# Designing a nanobody against a RusA-like endonuclease

The target was a Holliday junction resolvase RusA-like endonuclease from Alphaproteobacteria.

Target sequence: MTITLLGEPKSTSHIYHYHCKFGRPAGYMTAAGKALKEDYQWQARSQWSGPPLAGPLCVEVTLFFGTRRKADIDNFNKLWADALTGIAYEDDSQIERLTIVKGYDKARPRVEVALSPLVG

Starting nanobody, numbered sequentially rather than by an antibody scheme: QVQLVESGGGVVQTGDSLMLSCTVSGHTSNIKSMGWFRQTPRKQREFVAAIRRSDDSEIYGNSVKGRFTVSRDNAKNMVYLRMNSLKPEDTAVYFCAVKEELKGKYGKDIVDFYWGQGTQVTVSS

Predicted structure:
């Protein structure tokens, strides 16, 4: 089962701000991050017709960037994972195997998320 | 329970404009955004447009961006889709939809979508 989320992949630091509150770090999703999550949720809902998947999952995500640049691809997974919660699965803790692939597509930057039950 | 009733569909010519309306009724307090999907017989449901209730920010699918405008009337619980420069590939059943968010356990939100029966839009060449 594959979900395609159109738009330039965004890093966790783009969608969350961290600051110190009473001498300790605290985080929150920015207004831009909330808007991007909602965009993904509407796109995902159009592609997901059944209930959220139960049990452990294998996920392969391909991050198609619109430009060729260095990116720490492990930092680009919070947005799609949060956006699919409640749509494709109940909790992103169900993801027990994650494969992250870097891609490039100038005309159509996007995130492709392939989900399957973890067998065995 | 949320109920959604679409109206304004019909048959139009390529290049025409059309406005769809949706009345949203029932328990609306948990609705965070409202919008539109469309579906042809051979394709999965496609996201068209949505508008966020909190700040009226708008989200569009790539195929309709620049041609369609989503809007709402909070007092009447209505959401609208103005479709300009219609093309035959815009032919579809258009569904009004709402996204709800509820607080769940351990700080996690529950996300639900509701949609109506749809209204047919047919664009002749």
């Amino acid at each position: 089962m594959t979900i395609t989320l159109l738009g330039e992949p965004k890093s966790t630091s783009h969608i969350y701000h961290y600051h110190c509150k009473f001498g300790r770090p605290a985080g929150y999703m920015t207004a831009a991050g909330k808007a991007l999550k909602e965009d993904y949720q509407w796109q995902a809902r159009s592609q997901w017709s059944g209930p959220p998947l139960a049990g452990p999952l294998c996920v392969e995500v391909t991050l198609f960037f619109g430009t060729r640049r260095k990116a720490d691809i492990d930092n680009f997974n919070k947005l799609w994972a949060d956006a699919l919660t409640g749509i494709a699965y109940e909790d992103d803790s169900q993801i027990e195997r994650l494969t992250i692939v870097k891609g490039y597509d100038k005309a159509r930057p996007r995130v492709e998320v392939a989900l399957s039950p973890l067998v065995g | 329970q949320v109920q959604l009733v679409e109206s304004g569909g019909g048959v139009v010519q390529t290049g025409d404009s059309l406005m769809l309306s949706c009345t949203v009724s029932g328990h609306t307090s948990n609705i965070k955004s409202m919008g539109w999907f469309r579906q042809t017989p051979r394709k999965q449901r496609e996201f068209v447009a949505a508008i966020r209730r909190s700040d009226d920010s708008e989200i569009y699918g790539n195929s309709v961006k620049g041609r369609f405008t989503v809007s709402r009337d909070n007092a009447k619980n209505m959401v609208y889709l103005r479709m300009n420069s219609l093309k035959p590939e815009d032919t579809a059943v258009y569904f009004c939809a709402v996204k709800e968010e509820l607080k769940g356990k351990y700080g996690k939100d529950i996300v639900d979508f509701y949609w109506g029966q749809g209204t047919q839009v047919t664009v002749s060449s």

All structures and binding outcomes here were computed rather than measured.

## 1. R52->Q and F113->L

In the starting design, the first baseline, binder R52 in CDR2 formed a salt bridge with target E38, while F113 in CDR3 rested against target Q41, W42 and R45. Replacing both was predicted to be damaging. The binder shifted, Q52 only grazed E38, and L113 lost Q41. Removing a charge pair and shrinking an aromatic side chain could each have contributed.

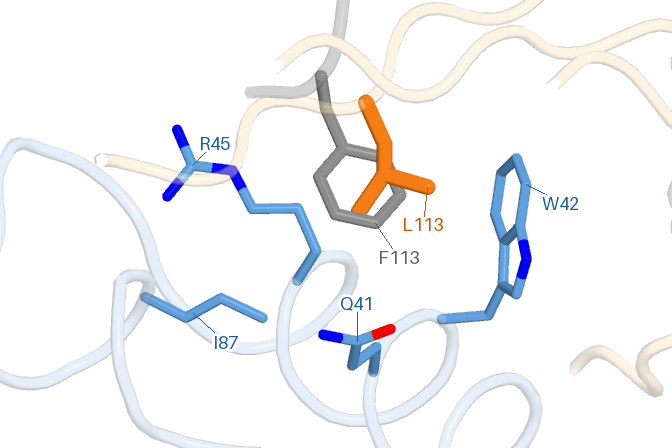
F113->L near target Q41, W42, R45 and I87, with the old side chain gray, the new one orange and target residues blue. The close-ups each come from a single predicted structure, whose polar contacts are dashed; the text goes by what most predictions agree on, which may be fewer bonds.

## 2. S33->K and K99->P

Binder S33 in CDR1 hydrogen-bonded to target E38 and W42. K99 in CDR3 paired with E38, hydrogen-bonded to Q41 and touched W42. This variant gave a large predicted loss and could not be placed reliably. Proline cannot reproduce lysine's polar contacts and may also have distorted the loop.

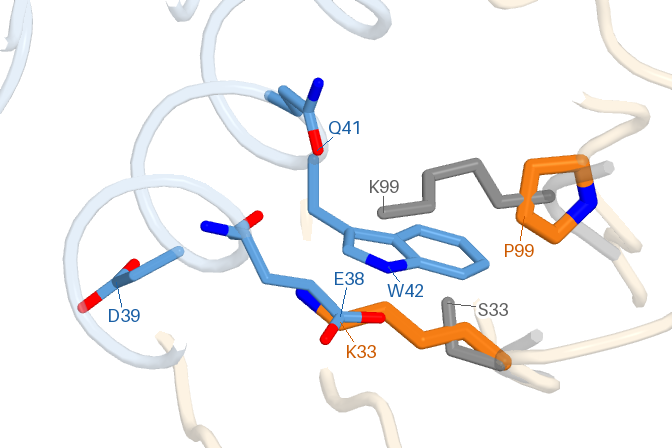
S33->K and K99->P laid onto the baseline pose, near target E38, D39, Q41 and W42.

## 3. V111->T and F113->K

In CDR3, V111 brushed target Q41, T85 and G86, close to the helical patch covered by F113. The pair was predicted to be severely damaging. No dependable binding mode emerged, possibly because lysine replaced a ring with a positive charge near target R45.

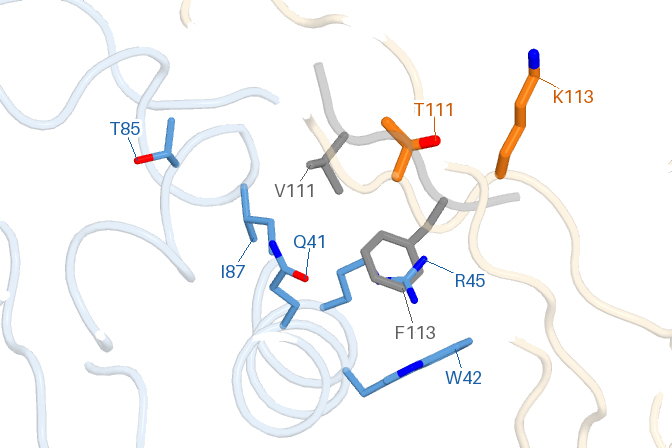
F113->K and V111->T near target Q41, W42, R45, T85 and I87.

## 4. G35->L, A97->K and V98->K

Binder A97 in CDR3 lay against target W42, which its neighbor V98 and CDR1 residue G35 only skimmed. A large predicted loss followed. The complex was too uncertain to interpret, although bulkier side chains may have crowded the space that received the tryptophan.

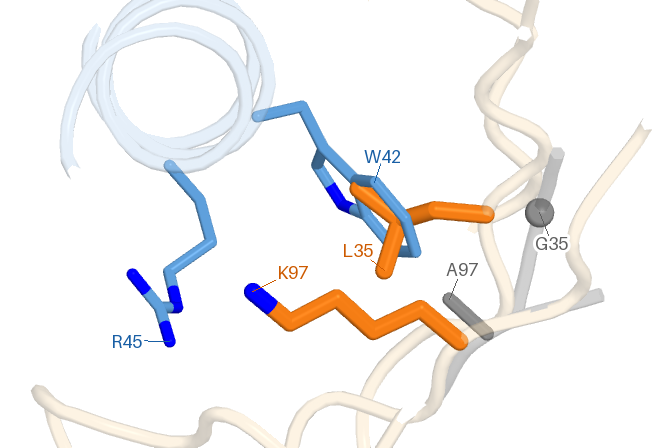
A97->K and G35->L laid onto the baseline pose, near target W42 and R45.

## 5. G35->F, V111->W and F113->I

Binder G35 and V111 made marginal contacts, whereas F113 lay firmly against target Q41, W42 and R45. The combination was predicted to be highly damaging and yielded no trustworthy pose. The added rings may not have fitted, and isoleucine lacked phenylalanine's flat face.

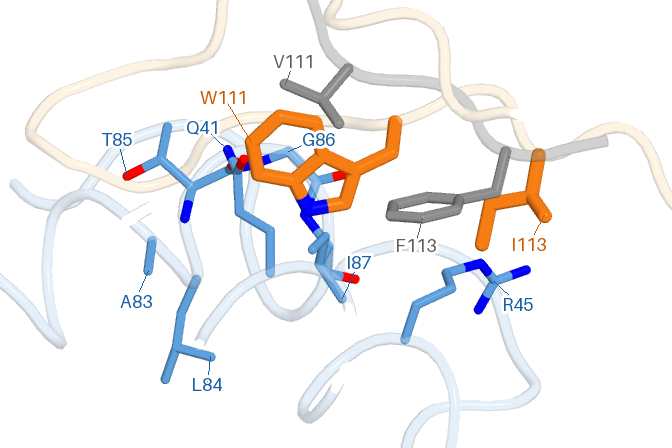
F113->I and V111->W laid onto the baseline pose, near target Q41, R45 and residues A83 to I87.

## 6. S33->T, V98->N and F113->L

Binder S33, V98 and F113 all bordered target W42, with V98 making the least contact. Changing them brought a large predicted loss and left the binder's placement uncertain. F113->L had retained a pose in variant 1, so the accompanying mutations probably mattered here.

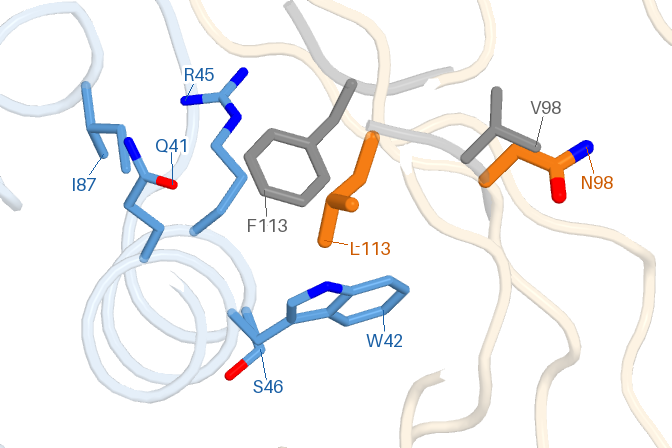
F113->L and V98->N near target Q41, W42, R45, S46 and I87.

## 7. R52->V and F113->Q

These mutations replaced the binder arginine paired with target E38 and the ring covering Q41, W42 and R45. The result was a predicted loss. In a shifted pose, V52 touched E38, Q113 hydrogen-bonded to the backbone of target S46, and binder V111 gained a backbone hydrogen bond with target G86. These additions apparently did not offset the missing salt bridge and ring.

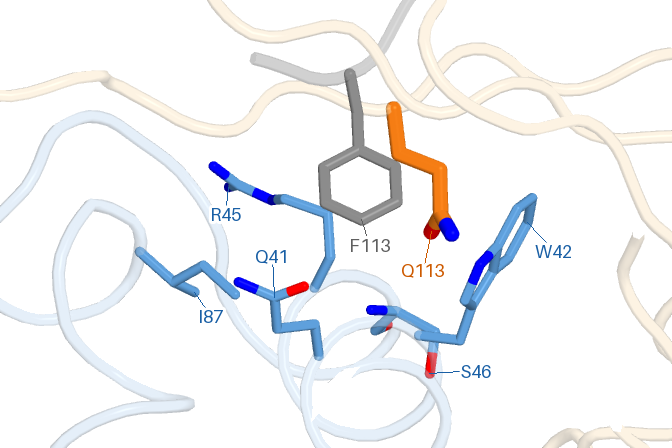
F113->Q near target Q41, W42, R45, S46 and I87.

## 8. A50->L, K108->N and V111->G

Binder A50 in CDR2 touched target W42, K108 in CDR3 formed a salt bridge with target D91, and V111 made only light contacts. This variant was predicted to be damaging. L50 still met W42, but N108 merely brushed K37 and T85, and G111 hardly reached Q41. Losing the charge pair with D91 was one plausible cause.

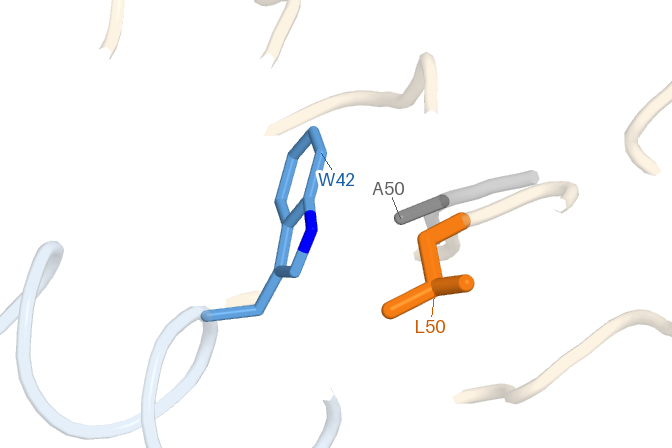
A50->L beside target W42.

## 9. K32->D, S33->W and A97->I

In CDR1, K32 grazed target E38 and S33 hydrogen-bonded to E38 and W42; A97 also touched W42. The predicted loss was large. W33 contacted both target residues, I97 reached target R45, and CDR3 gained salt bridges to target K37. However, D32 sat near the similarly charged E38, binder K99 lost its salt bridge, and I59 left target E38 and D39. Disruption around these acidic residues may have outweighed the additions.

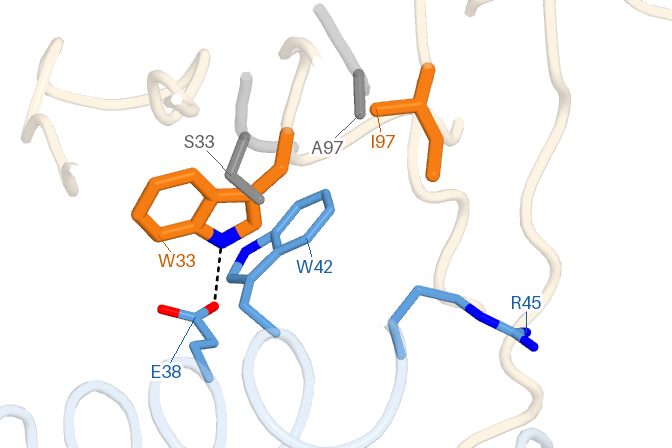
S33->W and A97->I near target E38, W42 and R45.

## 10. E101->Q and F113->M

CDR3 residue E101 scarcely touched target Q41, while F113 covered Q41, W42 and R45. Though chemically modest, the mutations were predicted to be strongly damaging. No reliable pose was found. Flexible methionine may have been a poor substitute for a rigid ring, but the removal of E101's charge could also have mattered.

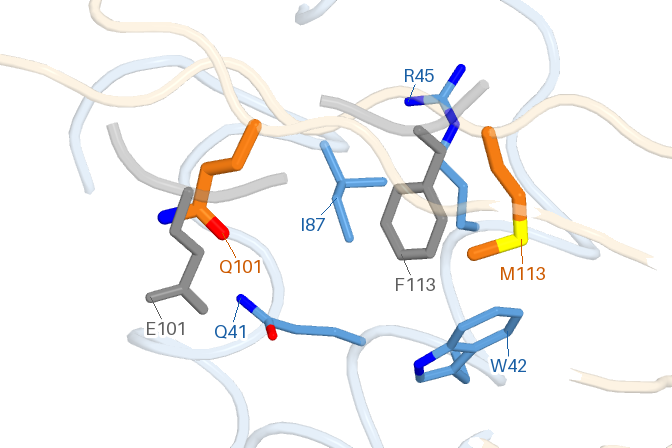
F113->M and E101->Q near target Q41, W42, R45 and I87.

## 11. G35->E, R52->E and K108->Y

Binder G35 skimmed target W42, while R52 and K108 paired with target E38 and D91, respectively. The variant produced a large predicted loss, with no credible placement. It removed both cationic partners and added negative charge toward an acidic surface, which probably disfavored association.

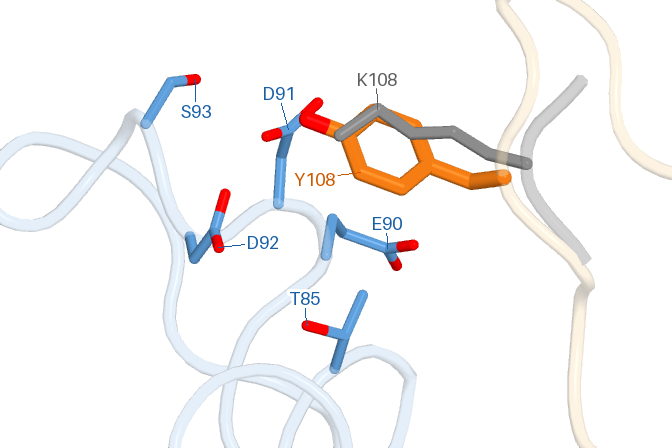
K108->Y laid onto the baseline pose, near target T85 and residues E90 to S93.

## 12. S33->N and I59->V

Binder S33 hydrogen-bonded to target E38 and W42, and I59 in CDR2 leaned against E38 and D39. These substitutions were predicted to be very damaging. N33 still bonded to E38 and touched W42 but lost its hydrogen bond to the tryptophan, while V59 retained only D39. Such small contact changes did not readily explain the size of the loss.

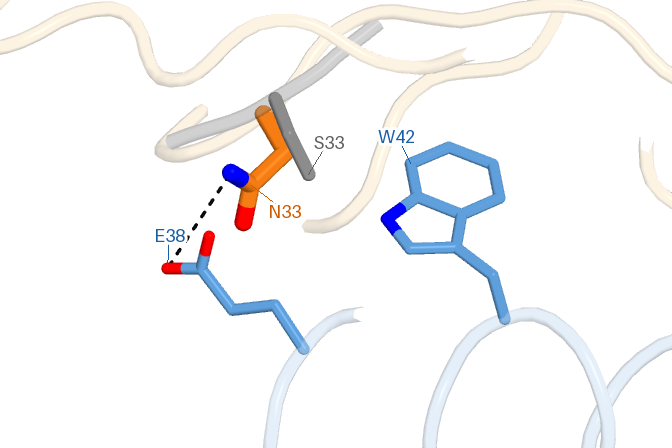
S33->N beside target E38 and W42.

## 13. R52->W, I59->F and F113->Y

Binder R52 and I59 both met target E38, and F113 lay farther along the same helix. Introducing these aromatic residues led to a large predicted loss. The pose was unresolved; crowding and removal of the R52 salt bridge were both possible causes.

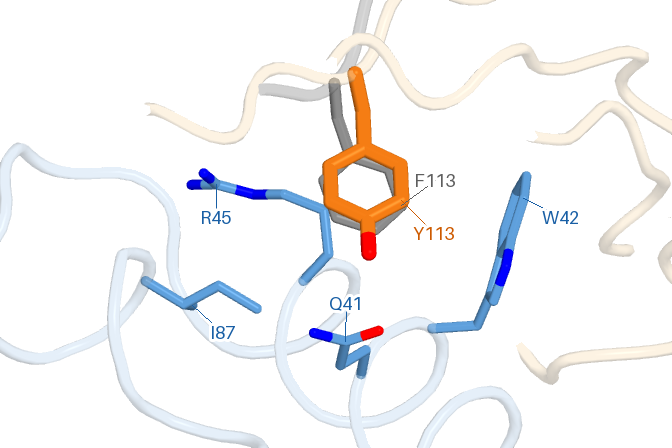
F113->Y near target Q41, W42, R45 and I87.

## 14. I59->L and F113->N

Binder I59 contacted target E38 and D39, and F113 covered Q41, W42 and R45. Together the mutations were predicted to be severely damaging, and the binder had no well-defined position. Replacing a broad ring with a small polar amide seemed the likelier cause, since leucine preserved isoleucine's size and hydrophobicity.

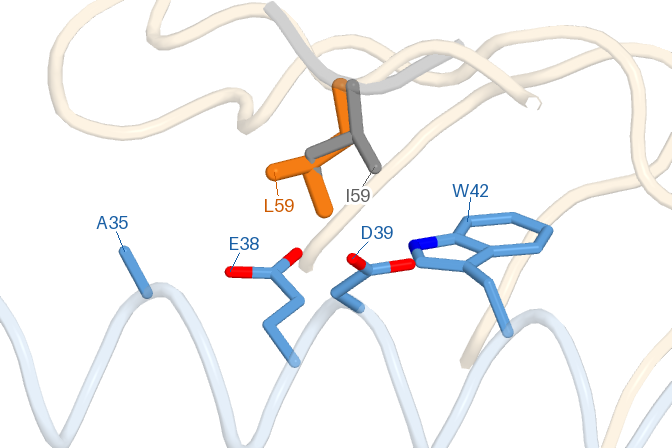
I59->L near target A35, E38, D39 and W42.

## 15. S33->E, I59->L and V111->A

Binder S33 bonded to target E38 and W42, I59 touched E38 and D39, and V111 brushed Q41, T85 and G86. This variant was predicted to be advantageous and became the baseline, carrying all three mutations forward.

E33 hydrogen-bonded to W42 and lay against E38 despite their like charges, while L59 and A111 kept their predecessors' contacts. Binder K99 lost its salt bridge, but K108 gained one with target D92 and I110 settled against target T85. Better seating of CDR3 may have explained the gain, though no single mutation could be credited.

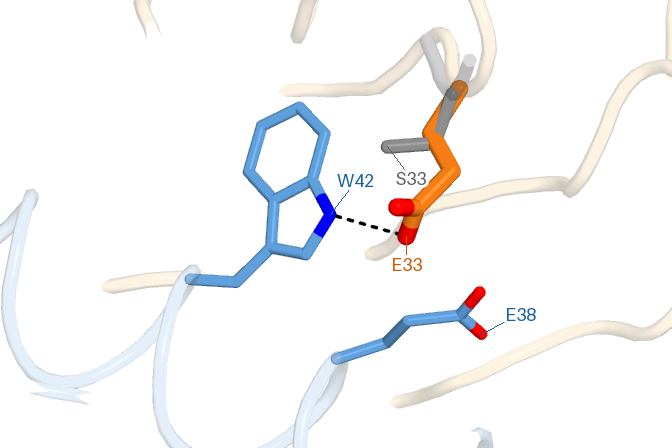
S33->E beside target E38 and W42.

## 16. E33->S and K108->R

In the new baseline, binder E33 contacted target E38 and W42, and K108 paired with target D91 and D92. The outcome was a predicted loss, so neither mutation was kept. S33 recovered its hydrogen bond to E38, and binder K99 regained its salt bridge. R108 kept D92 but exchanged D91 for D82 and approached the positively charged target K78. That repulsion may have contributed, although the reversion at position 33 could not be excluded.

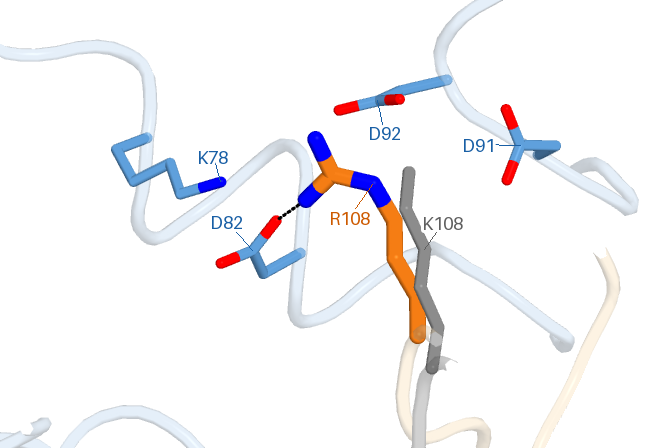
K108->R near target K78, D82, D91 and D92.

## 17. G104->N and I110->R

In CDR3, G104 had no persistent target contact, while I110 rested against T85 and G86 in a target loop. The pair gave a predicted gain and was carried into the baseline.

N104 hydrogen-bonded to target D91 and the backbone of E90. R110 preserved the contacts with T85 and G86 and added a salt bridge to E90, while binder A111 gained a backbone hydrogen bond with T85. Arginine's long chain could maintain packing while delivering charge to the acidic loop, and asparagine supplied hydrogen-bonding groups that glycine lacked. Either or both may have produced the gain.

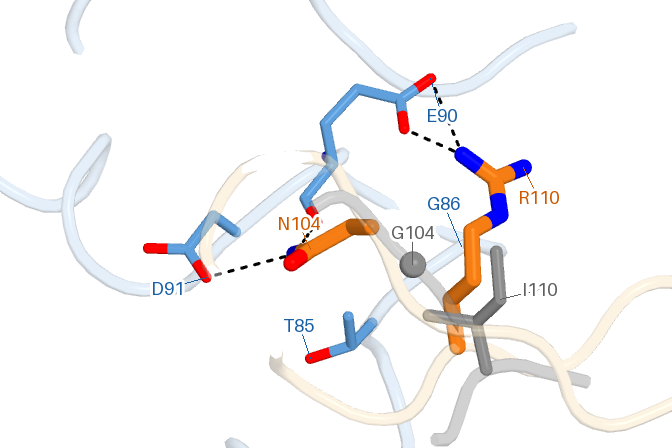
I110->R and G104->N near target T85, G86, E90 and D91.

## 18. R52->K, L59->P and Y106->N

Binder R52 paired with target E38 and lay against K34, L59 touched E38 and D39, and Y106 in CDR3 rested on target D91. This variant was predicted to be highly damaging and was discarded. It had no reliable pose. Lysine preserved the charge at position 52, but proline may have disturbed the CDR2 backbone, and asparagine offered less surface than tyrosine.

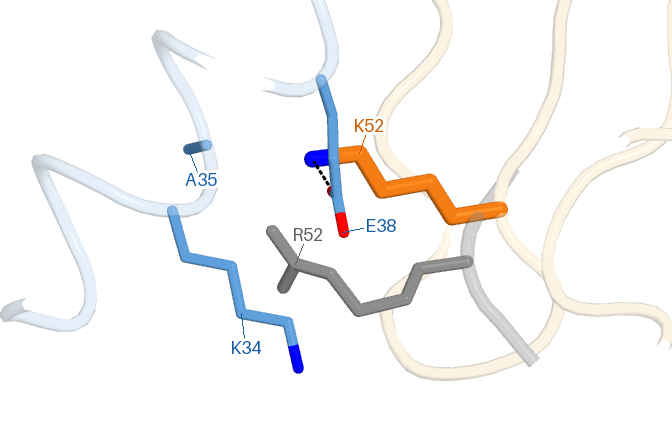
R52->K near target K34, A35 and E38.

## The best design and what the target favors

Variant 17 was the best overall, combining S33->E, I59->L, G104->N, I110->R and V111->A. It was predicted to bind better than the starting nanobody, with moderate confidence in the modelled interface.

Final sequence: QVQLVESGGGVVQTGDSLMLSCTVSGHTSNIKEMGWFRQTPRKQREFVAAIRRSDDSELYGNSVKGRFTVSRDNAKNMVYLRMNSLKPEDTAVYFCAVKEELKNKYGKDRADFYWGQGTQVTVSS

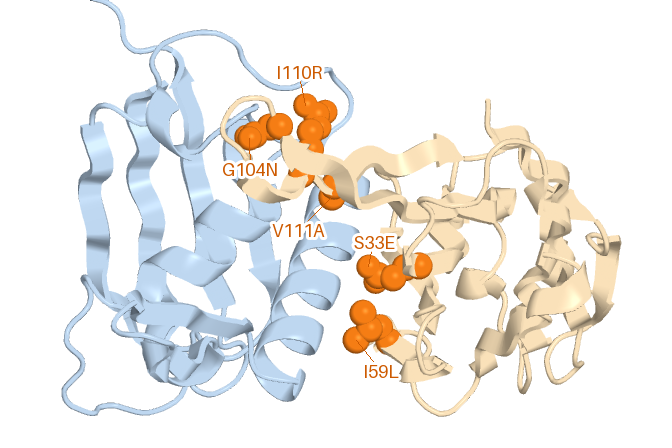
The final complex, with the target pale blue, the binder pale orange and side chains that differ from the start as orange spheres.

The predictions favored a largely hydrophobic cradle for the target's helical W42, formed by binder framework residues F37 and F47 together with A50, A97 and F113. Framework W115 covered the adjacent target R45. Every variant that replaced F113 or enlarged G35, A50 or A97 fared worse, although each also carried other mutations.

Around target E38 and D39, the favored arrangement was R52 for the salt bridge and an aliphatic side chain such as leucine at binder position 59. Both serine and glutamate at position 33 could hydrogen-bond to W42, so a nearby like charge was not in itself disqualifying. Binder K99 supplied a hydrogen bond to target Q41.

At the target's acidic E90, D91 and D92, the predictions favored cationic and hydrogen-bonding CDR3 side chains: N104, K108 and R110, with Y106 and a small A111 alongside. They argued against crowding W42, giving up the F113 ring or replacing R52 or K108, and for extending polar contacts along this acidic stretch while preserving the cradle.